# Binding the cysteine loops of a SWIM-type domain

How does an antibody grip a surface where small, mostly nonpolar residues sit beside acidic side chains? The former offer little to bury, while the latter are costly to take out of water without a polar partner. This is the problem posed by a site on a SWIM-type domain-containing protein from Morganellaceae, made of cysteine-bearing loops and a short stretch of strand.

Target sequence: MRVMKVYCPVCGEQATIRKIQMEGVDNIPHIYCSCNDFECGHTYMLTLTFSHTIQPSNLKSASNQPILPL

Starting antibody Fv: VH: QVQLVQSGAEVKKPGSSVKVSCKVSGGSVRILYFNWVRQAPGQGLEWMGRILPIRGVINYAQKFQGRVTITADESTSTAYMELSSLRSEDTAVYYCARREIGEGLAIWGQGTMVTVSS VL: DIQMTQSPSSLSASVGDRVTITCQASQDVSDYLNWYQHKPGKAPNLLISDADDLVTGVPSRFSGSGSGTHFTFTISSLQPEDIATYYCQHSLGGYPWTFGQGTKLEIK

The predicted pose of the binder on its target:
């Protein structure tokens, strides 16, 4: 089983997820990360958002919208 | 596409220095560690050191500490590696390389042959 | 520094054979271990990142496994173009990176 990894966008080194918090009116996951390279010292936040459908849902929807919290 | 283009082959005498350049095109020299790796004839790959210019971070392999200097010039988008007090054992192909985020060293320069002989 | 030791140092196999190369780290590197193919006159070619993550565009006959201190690289069915020297390399943050000594692969 593969564990999700995050990497520092500044130096490219491995980073550690410190906190995951659902934030904002749309309840989007906010993933707070810190670079494992202390000399780089970068701390940052990622969000997890819907991108696009590859295969439409089999569920019937009047709006044809993806079934996600909006 | 990020590409790394290195300076040409050099012939040096023992005791002198060599400075190899690595020009970055299609991206920035400013972020992501830029690494230097060499291979002497009949030998394996040997990591020499790296630089992260935006943070001013430089790390050297212990073997090269005191002889190697790695720098970057953001205005020309070029990284440099200088090796001093050259010996015949320093005859090698010198590569610059950069990782992609989430990968190992994915992007390599073409290599620079440095020959150290009397 | 973390030392990387490969086994074997050289290997001879036939086309179609399953080939296995191992890499031992002198201390725990988690899964931060990469594999490269290096042919004379060319830059090294990254095949596998993070122990088992096949780089895009690399043929599926190449695979890796392991974590901690013991890692395995496998070619499921050796092809003529796989003649090369193969290297492991740790990418553990906070340590100087090091390569294994290499495994020279020849085809009979």
């Amino acid at each position: 089983m593969r564990v999700m990894k995050v990497y520092c966008p500044v130096c490219g080194e491995q980073a550690t997820i410190r906190k995951i918090q659902m934030e904002g009116v749309d309840n989007i996951p906010h993933i707070y990360c810190s670079c494992n390279d202390f000399e780089c010292g970068h701390t940052y936040m990622l969000t997890l958002t819907f991108s696009h459908t590859i295969q439409p849902s089999n569920l019937k929807s009047a709006s044809n919208q993806p079934i996600l919290p909006l | 596409q990020v590409q790394l283009v290195q300076s040409g082959a050099e012939v040096k005498k023992p005791g002198s220095s060599v400075k190899v350049s690595c020009k970055v095109s299609g991206g920035s020299v400013r972020i992501l560690y830029f690494n230097w790796v060499r291979q002497a004839p009949g030998q394996g790959l040997e990591w020499m050191g790296r630089i992260l210019p935006i943070r001013g971070v430089i790390n050297y392999a212990q073997k090269f500490q005191g002889r190697v200097t790695i720098t970057a010039d953001e205005s020309t988008s070029t990284a440099y590696m200088e090796l001093s007090s050259l010996r015949s054992e320093d005859t090698a192909v010198y590569y610059c390389a950069r990782r992609e985020i989430g990968e190992g060293l994915a992007i390599w320069g073409q290599g620079t042959m440095v020959t150290v002989s009397s | 520094d973390i030392q990387m030791t490969q086994s074997p140092s050289s290997l001879s196999a036939s086309v179609g054979d399953r080939v296995t190369i191992t890499c031992q780290a002198s201390q725990d590197v988690s899964d931060y271990l990469n594999w490269y193919q290096h042919k004379p006159g060319k830059a090294p070619n990254l095949l596998i990142s993070d122990a088992d993550d096949l780089v895009t565009g690399v043929p599926s006959r190449f695979s890796g496994s392991g974590s901690g201190t013991h890692f395995t690289f496998t070619i499921s069915s050796l092809q003529p173009e796989d003649i090369a020297t193969y290297y492991c390399q740790h990418s553990l943050g906070g340590y100087p990176w090091t390569f294994g000594q290499g495994t020279k692969l020849e085809i009979k």

All structures and outcomes here come from computed predictions of the interface, with no measurement behind them. Numbering is sequential along each chain. Antibody residues carry VH or VL, and residues without a prefix belong to the target.

At the start, CDR-H1 lies against V10, C11 and D37, CDR-H2 extends to E39 and C40, and CDR-H3 covers Y7, P9 and G12. VL meets Y7, Q14 and the basic R2 and K5. Each candidate is made from the current lead and compared with it.

## CDR-L3 and the target strand

VL S91H is predicted to strengthen binding. The serine only grazes E13, whereas histidine forms a hydrogen bond with it, probably because the longer side chain brings a donor within reach of the carboxylate. This candidate becomes the current lead.

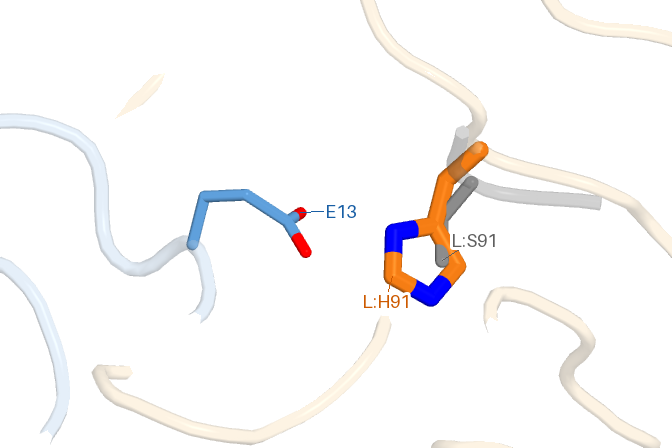
VL S91H beside E13, with the old binder laid onto the new pose, the old side chain gray, the new one orange and the target blue. Throughout, dashed lines are the polar contacts of just the one model drawn; only those that persist from model to model count as bonds in the text.

## The VH loops and the cysteine patch

VH L32N/Y33V/G102V is predicted to weaken binding greatly. In the lead, VH L32 and VH G102 make backbone-to-backbone hydrogen bonds with V10 and G12 respectively, while VH Y33 rests on C11 and hydrogen-bonds to D37. The candidate has no reliable modelled pose, so disruption of this close fit is only an inference.

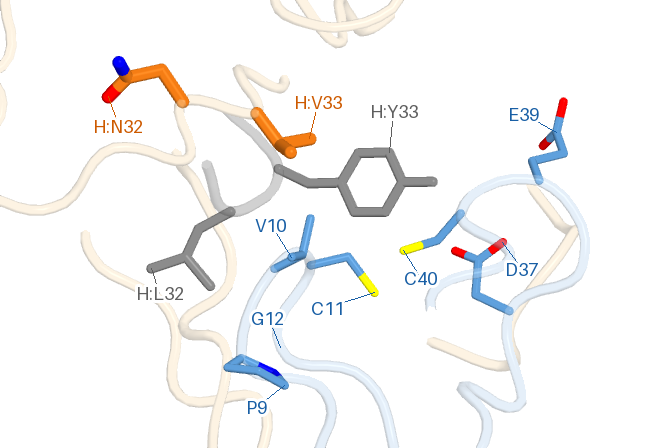
VH Y33V and VH L32N laid onto the earlier design's pose, near V10, C11 and D37.

VH N59K/R99Y/G102K is predicted to weaken binding sharply. It replaces the asparagine that hydrogen-bonds to E39, the arginine that forms a salt bridge with E13, and the glycine against G12. Lost charge pairing and crowding are both plausible, but the candidate cannot be placed well enough to tell.

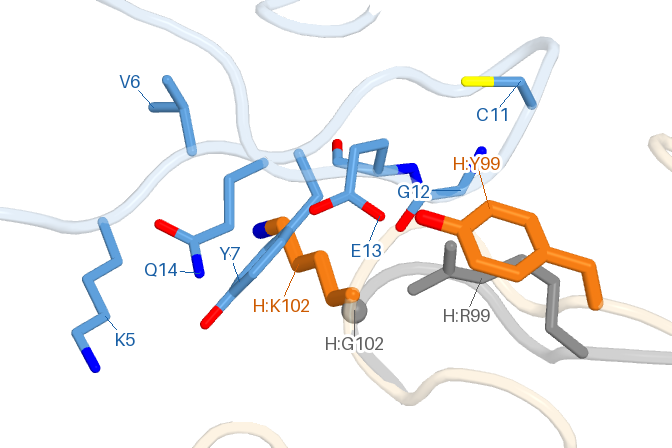
VH R99Y and VH G102K laid onto the earlier design's pose, near Y7, G12 and E13.

VH R55L/N59H/R99N leaves predicted binding about the same, and the lead stands. Leucine still touches C40 but gives up arginine's hydrogen bond to its backbone and the contact with H42. Histidine keeps the bond to E39 and adds packing. Asparagine trades the E13 salt bridge for a hydrogen bond to the C11 backbone. Gains and losses may simply cancel.

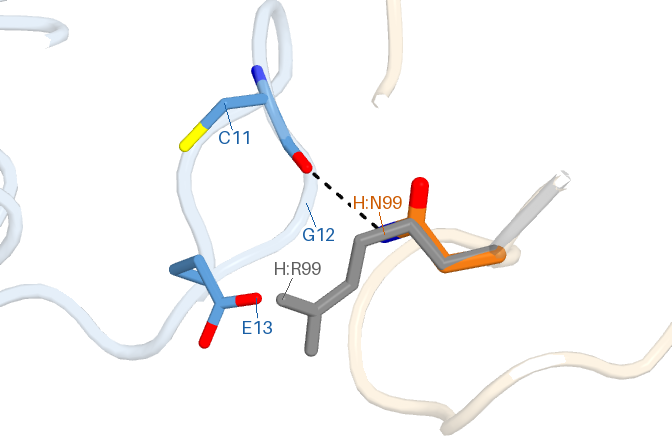
VH R99N with C11, G12 and E13.

With VH E100L, predicted binding is essentially unchanged, and the change is not kept. Either residue only brushes G12, so this CDR-H3 side chain seems to have little role in recognition.

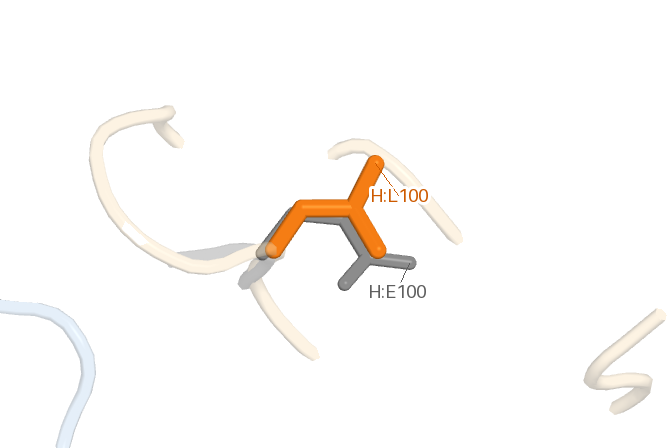
VH E100L, with no target residue close enough to draw.

VH Y33H/I54L with VL D50K is predicted to weaken binding. Histidine stays on C11 but loses D37, and VH L54 lacks the isoleucine's glancing contact with V10. The lysine removes a negative charge near E13 and still bonds to Q14, yet VL D31 and VL Y32 both let go of Q14. These losses apparently outweigh gains that include a salt bridge from VH R50 to D37.

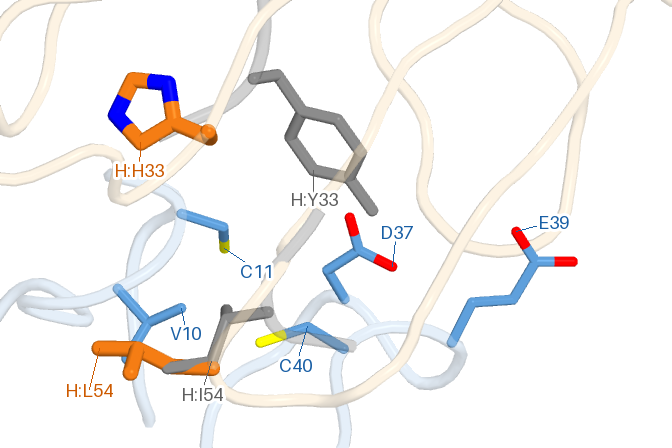
VH Y33H and VH I54L with V10, C11, D37 and C40.

VH Y33N makes little difference to predicted binding and is not carried forward. Asparagine gives up D37 and hydrogen-bonds to the C11 backbone. VH I31 and VH L32 lose their hold on V10, but VH I54 and VH R55 settle against it, and VH R50 pairs with D37. CDR-H2 appears to compensate for what CDR-H1 releases.

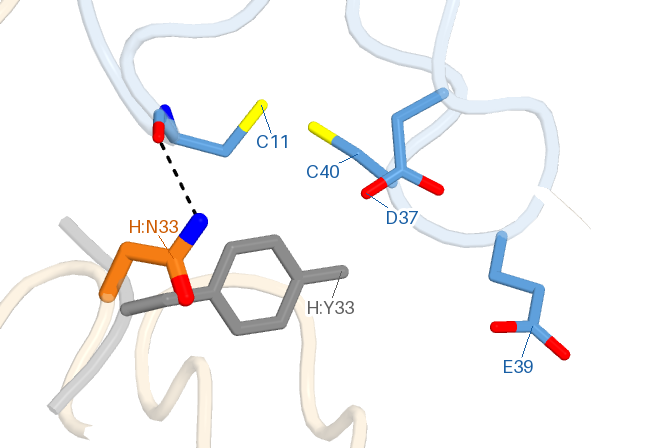
VH Y33N with C11, D37, E39 and C40.

## The loop from N36 to H42

VH R55Y with VL G93P/Y95S is predicted to strengthen binding. The tyrosine loses arginine's bond to the C40 backbone, but lies across V10, C40 and H42 and hydrogen-bonds to H42. In CDR-L3, proline meets N36 and D37, where glycine made no lasting contact. VL position 95 stays off the target before and after. Better coverage of this loop is a likely explanation, though no single change can take the credit. All three enter the current lead.

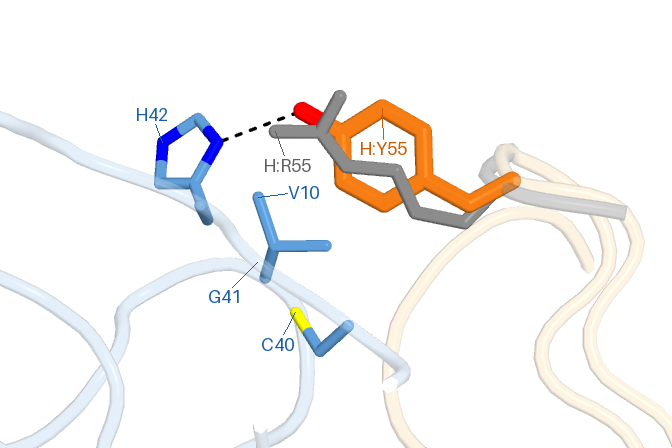
VH R55Y with V10, C40, G41 and H42.

VH Y33E/G102P with VL P93G is predicted to weaken binding severely. No dependable pose emerges, but the chemistry suggests reasons. Glutamate brings a negative charge toward D37, proline lacks the backbone NH that glycine can offer near G12, and the VL reversion removes the ring that touched N36 and D37.

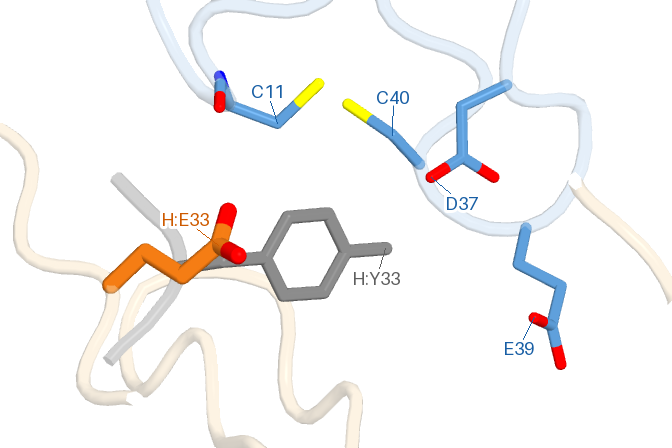
VH Y33E laid onto the earlier design's pose, near C11, D37, E39 and C40.

## Around V10 and G12

VH L32K/G102F with VL D50Y is predicted to weaken binding greatly. The backbone bonds to V10 and G12 survive, both new rings reach Y7, and the tyrosine hydrogen-bonds to E13 and the Q14 backbone. However, VH position 32 leaves C11, VL D31 loses Q14, and VL Y32 loses Q14 and N36. The added bulk may displace CDR-L1, although the contacts alone do not explain so large a drop.

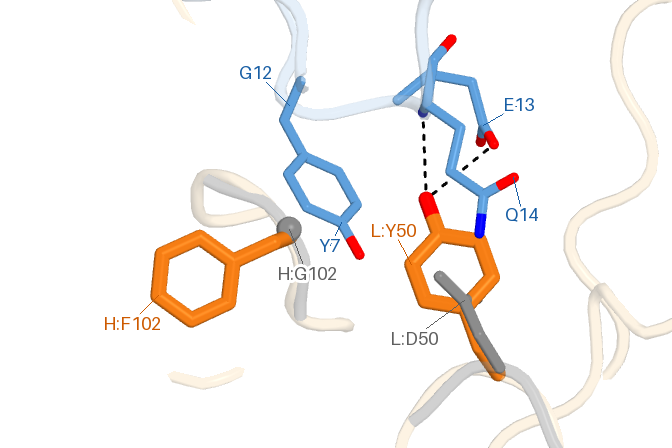
VL D50Y and VH G102F with Y7, G12, E13 and Q14.

VH L32G/F34S/E103L is predicted to strengthen binding, and becomes the current lead. Glycine preserves the backbone bond to V10 without leucine's packing on C11. VH position 34 remains away from the target, and VH L103 just skims G12, where glutamate had no stable contact. VH L52 and VH Y55 actually lose some packing, so the contacts do not account for the gain. Altered loop shape, or less negative charge near an acidic site, might contribute.

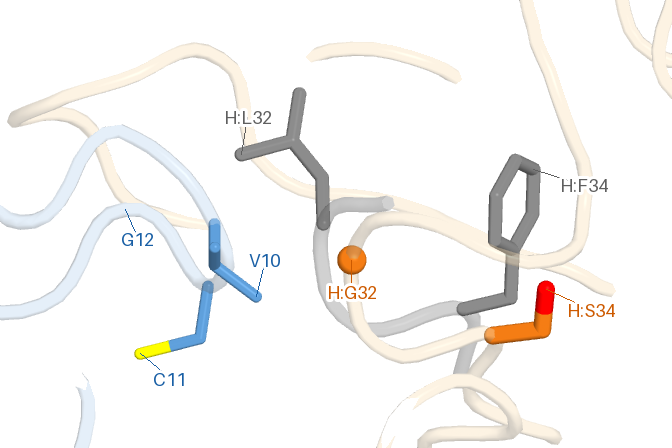
VH L32G and VH F34S with V10, C11 and G12.

VH Y55I/I101Q with VL D53F is predicted to weaken binding substantially. Isoleucine keeps C40 but cannot hydrogen-bond to H42. Glutamine bonds to the Y7 backbone while abandoning P9, and phenylalanine forfeits a salt bridge with K5 for a faint touch on R2. The backbone bond between VH G102 and G12 also disappears, so the damage may be spread across the interface.

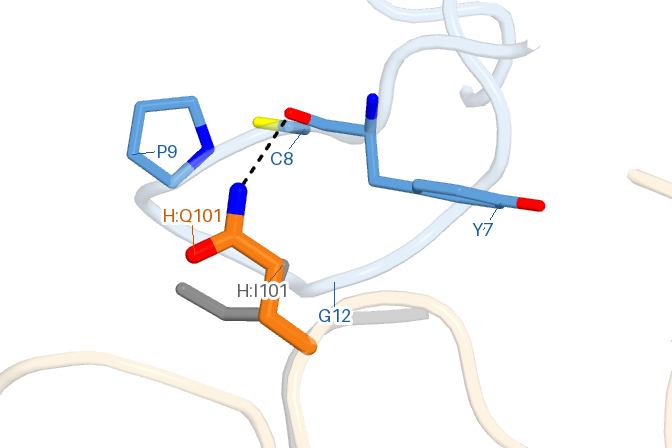
VH I101Q with Y7, C8, P9 and G12.

## The acidic pair D37 and E39

VH V57F is predicted to weaken binding. Phenylalanine sits against E39 as valine did, but the neighbouring VH N59 loses its hydrogen bond to E39, and VH R50 its salt bridge with D37. The larger ring probably disturbs this polar arrangement.

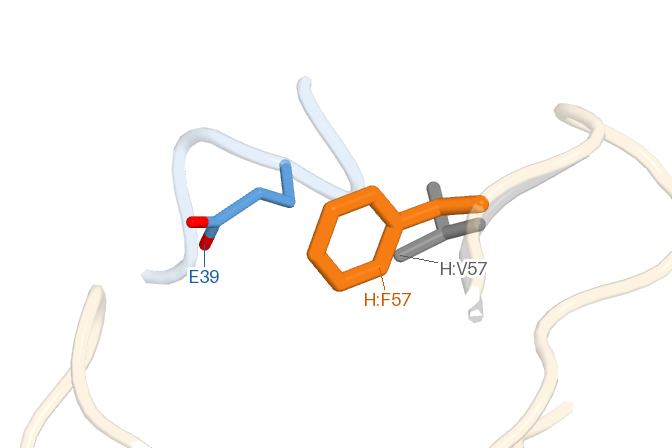
VH V57F beside E39.

VH Y33F with VL D31L/D53P is predicted to weaken binding. Lacking the hydroxyl, the ring loses D37 and lies on C11 and C40. The VL changes remove the hydrogen bond to Q14 and the salt bridge with K5, and neither new residue engages the target. Each change takes away a polar interaction, and their costs cannot be separated.

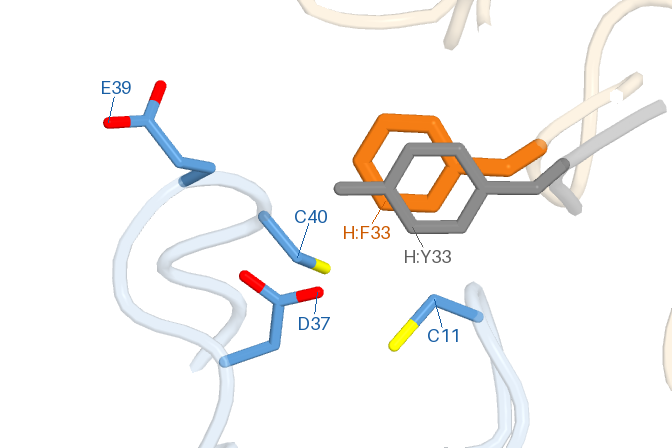
VH Y33F with C11, D37, E39 and C40.

## CDR-H3 and the surrounding loops

VH G102I is predicted to weaken binding drastically, leaving no trustworthy pose. Here the change at this glycine is isolated. A branched side chain probably obstructs the approach or backbone shape needed to bond with G12. Phenylalanine kept that bond earlier, so a side chain need not break it, but that candidate also fared much worse than its lead.

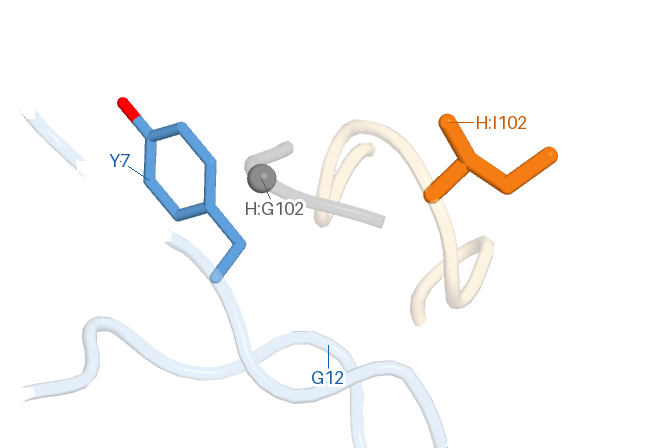
VH G102I laid onto the earlier design's pose, near Y7 and G12.

VH Y55F/N59T with VL D53I is predicted to weaken binding. Phenylalanine covers V10, C40 and H42 but lacks the hydrogen bond to H42, while threonine preserves the one to E39. Isoleucine cannot pair with K5, and VH R50 parts from D37. The extra packing seems not to repay these polar losses.

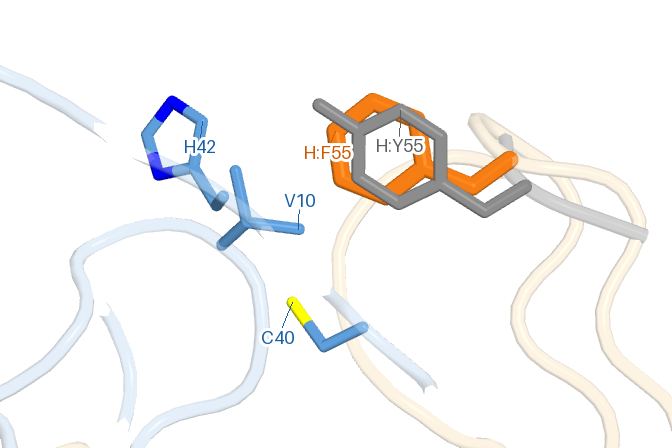
VH Y55F with V10, C40 and H42.

VH I31P/Y33R with VL Y32N is predicted to weaken binding greatly. It removes the isoleucine on V10, the VH tyrosine on C11 and D37, and the VL tyrosine spanning E13, Q14 and N36. Arginine might seem a natural partner for D37, but there is no credible pose in which to judge that pairing or apportion the loss.

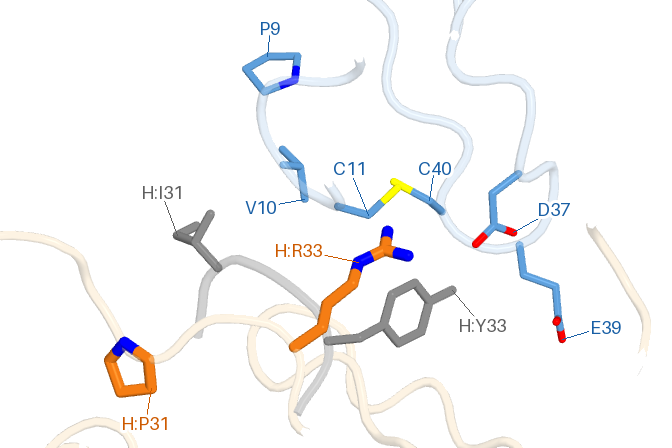
VH Y33R and VH I31P laid onto the earlier design's pose, near V10, C11 and D37.

VH R99H is predicted to weaken binding. Histidine still touches E13 but, being shorter and mostly neutral, makes no salt bridge. VH I101 also slips from Y7, and VL Y32 from E13. Uncompensated loss of the charge pair is a plausible cause: the earlier VH R99N candidate lost it at no net cost, but gained a bond to C11 and carried other changes.

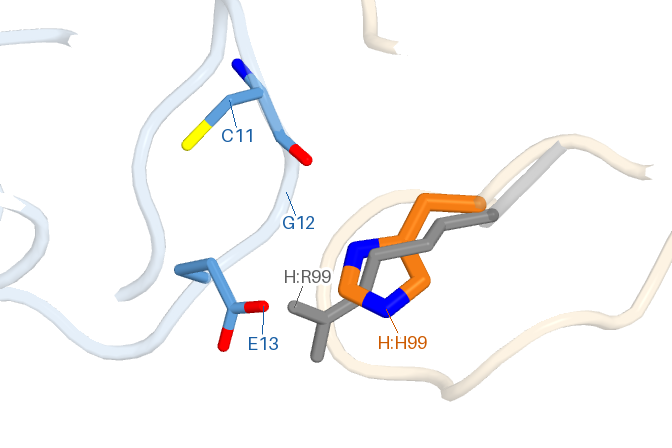
VH R99H with C11, G12 and E13.

## The whole interface

The best design carries VH L32G/F34S/R55Y/E103L and VL S91H/G93P/Y95S. Together these changes are predicted to strengthen binding greatly over the start, with moderate confidence in the modelled interface.

Final sequence: VH: QVQLVQSGAEVKKPGSSVKVSCKVSGGSVRIGYSNWVRQAPGQGLEWMGRILPIYGVINYAQKFQGRVTITADESTSTAYMELSSLRSEDTAVYYCARREIGLGLAIWGQGTMVTVSS VL: DIQMTQSPSSLSASVGDRVTITCQASQDVSDYLNWYQHKPGKAPNLLISDADDLVTGVPSRFSGSGSGTHFTFTISSLQPEDIATYYCQHHLPGSPWTFGQGTKLEIK

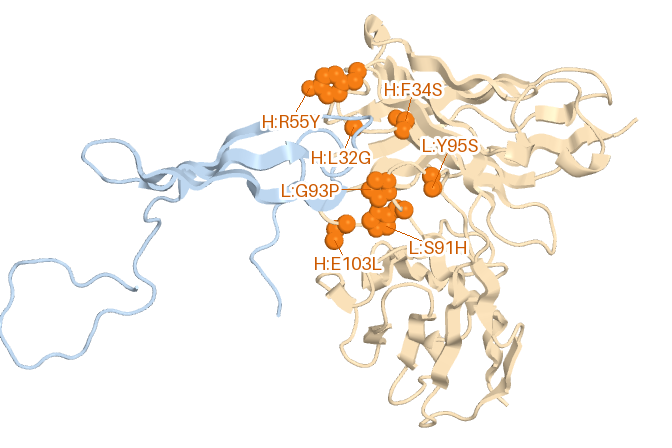
The final complex, with the target pale blue, the binder pale orange and side chains that differ from the start as orange spheres.

The predictions favor a binder that meets V10 and G12 backbone to backbone, through VH positions 32 and 102. Glycine suffices at the former and is preferred at the latter. Around them sit aliphatic side chains: VH I31 on V10, VH I101 on Y7 and P9, VH L52 on C40, and a compact VH V57 against E39.

For the polar residues, they favor matched partners: VH R99 and VL H91 for E13, VH Y33 and VH R50 for D37, a hydrogen-bond donor at VH 59 for E39, and aspartates at VL 31 and VL 53 for Q14 and K5. Asparagine is tolerated at VH 33. VH Y55 supplies both packing and a hydroxyl near H42, while VL Y32 and VL P93 cover N36. Many of these preferences rest on combined changes and remain tentative.

The clearest things to avoid, by these predictions, are bulk at VH 102 or VH 57 and an uncompensated loss of charge at VH 99. Candidates that trade several hydrogen bonds and salt bridges for hydrophobic side chains are also expected to bind more weakly.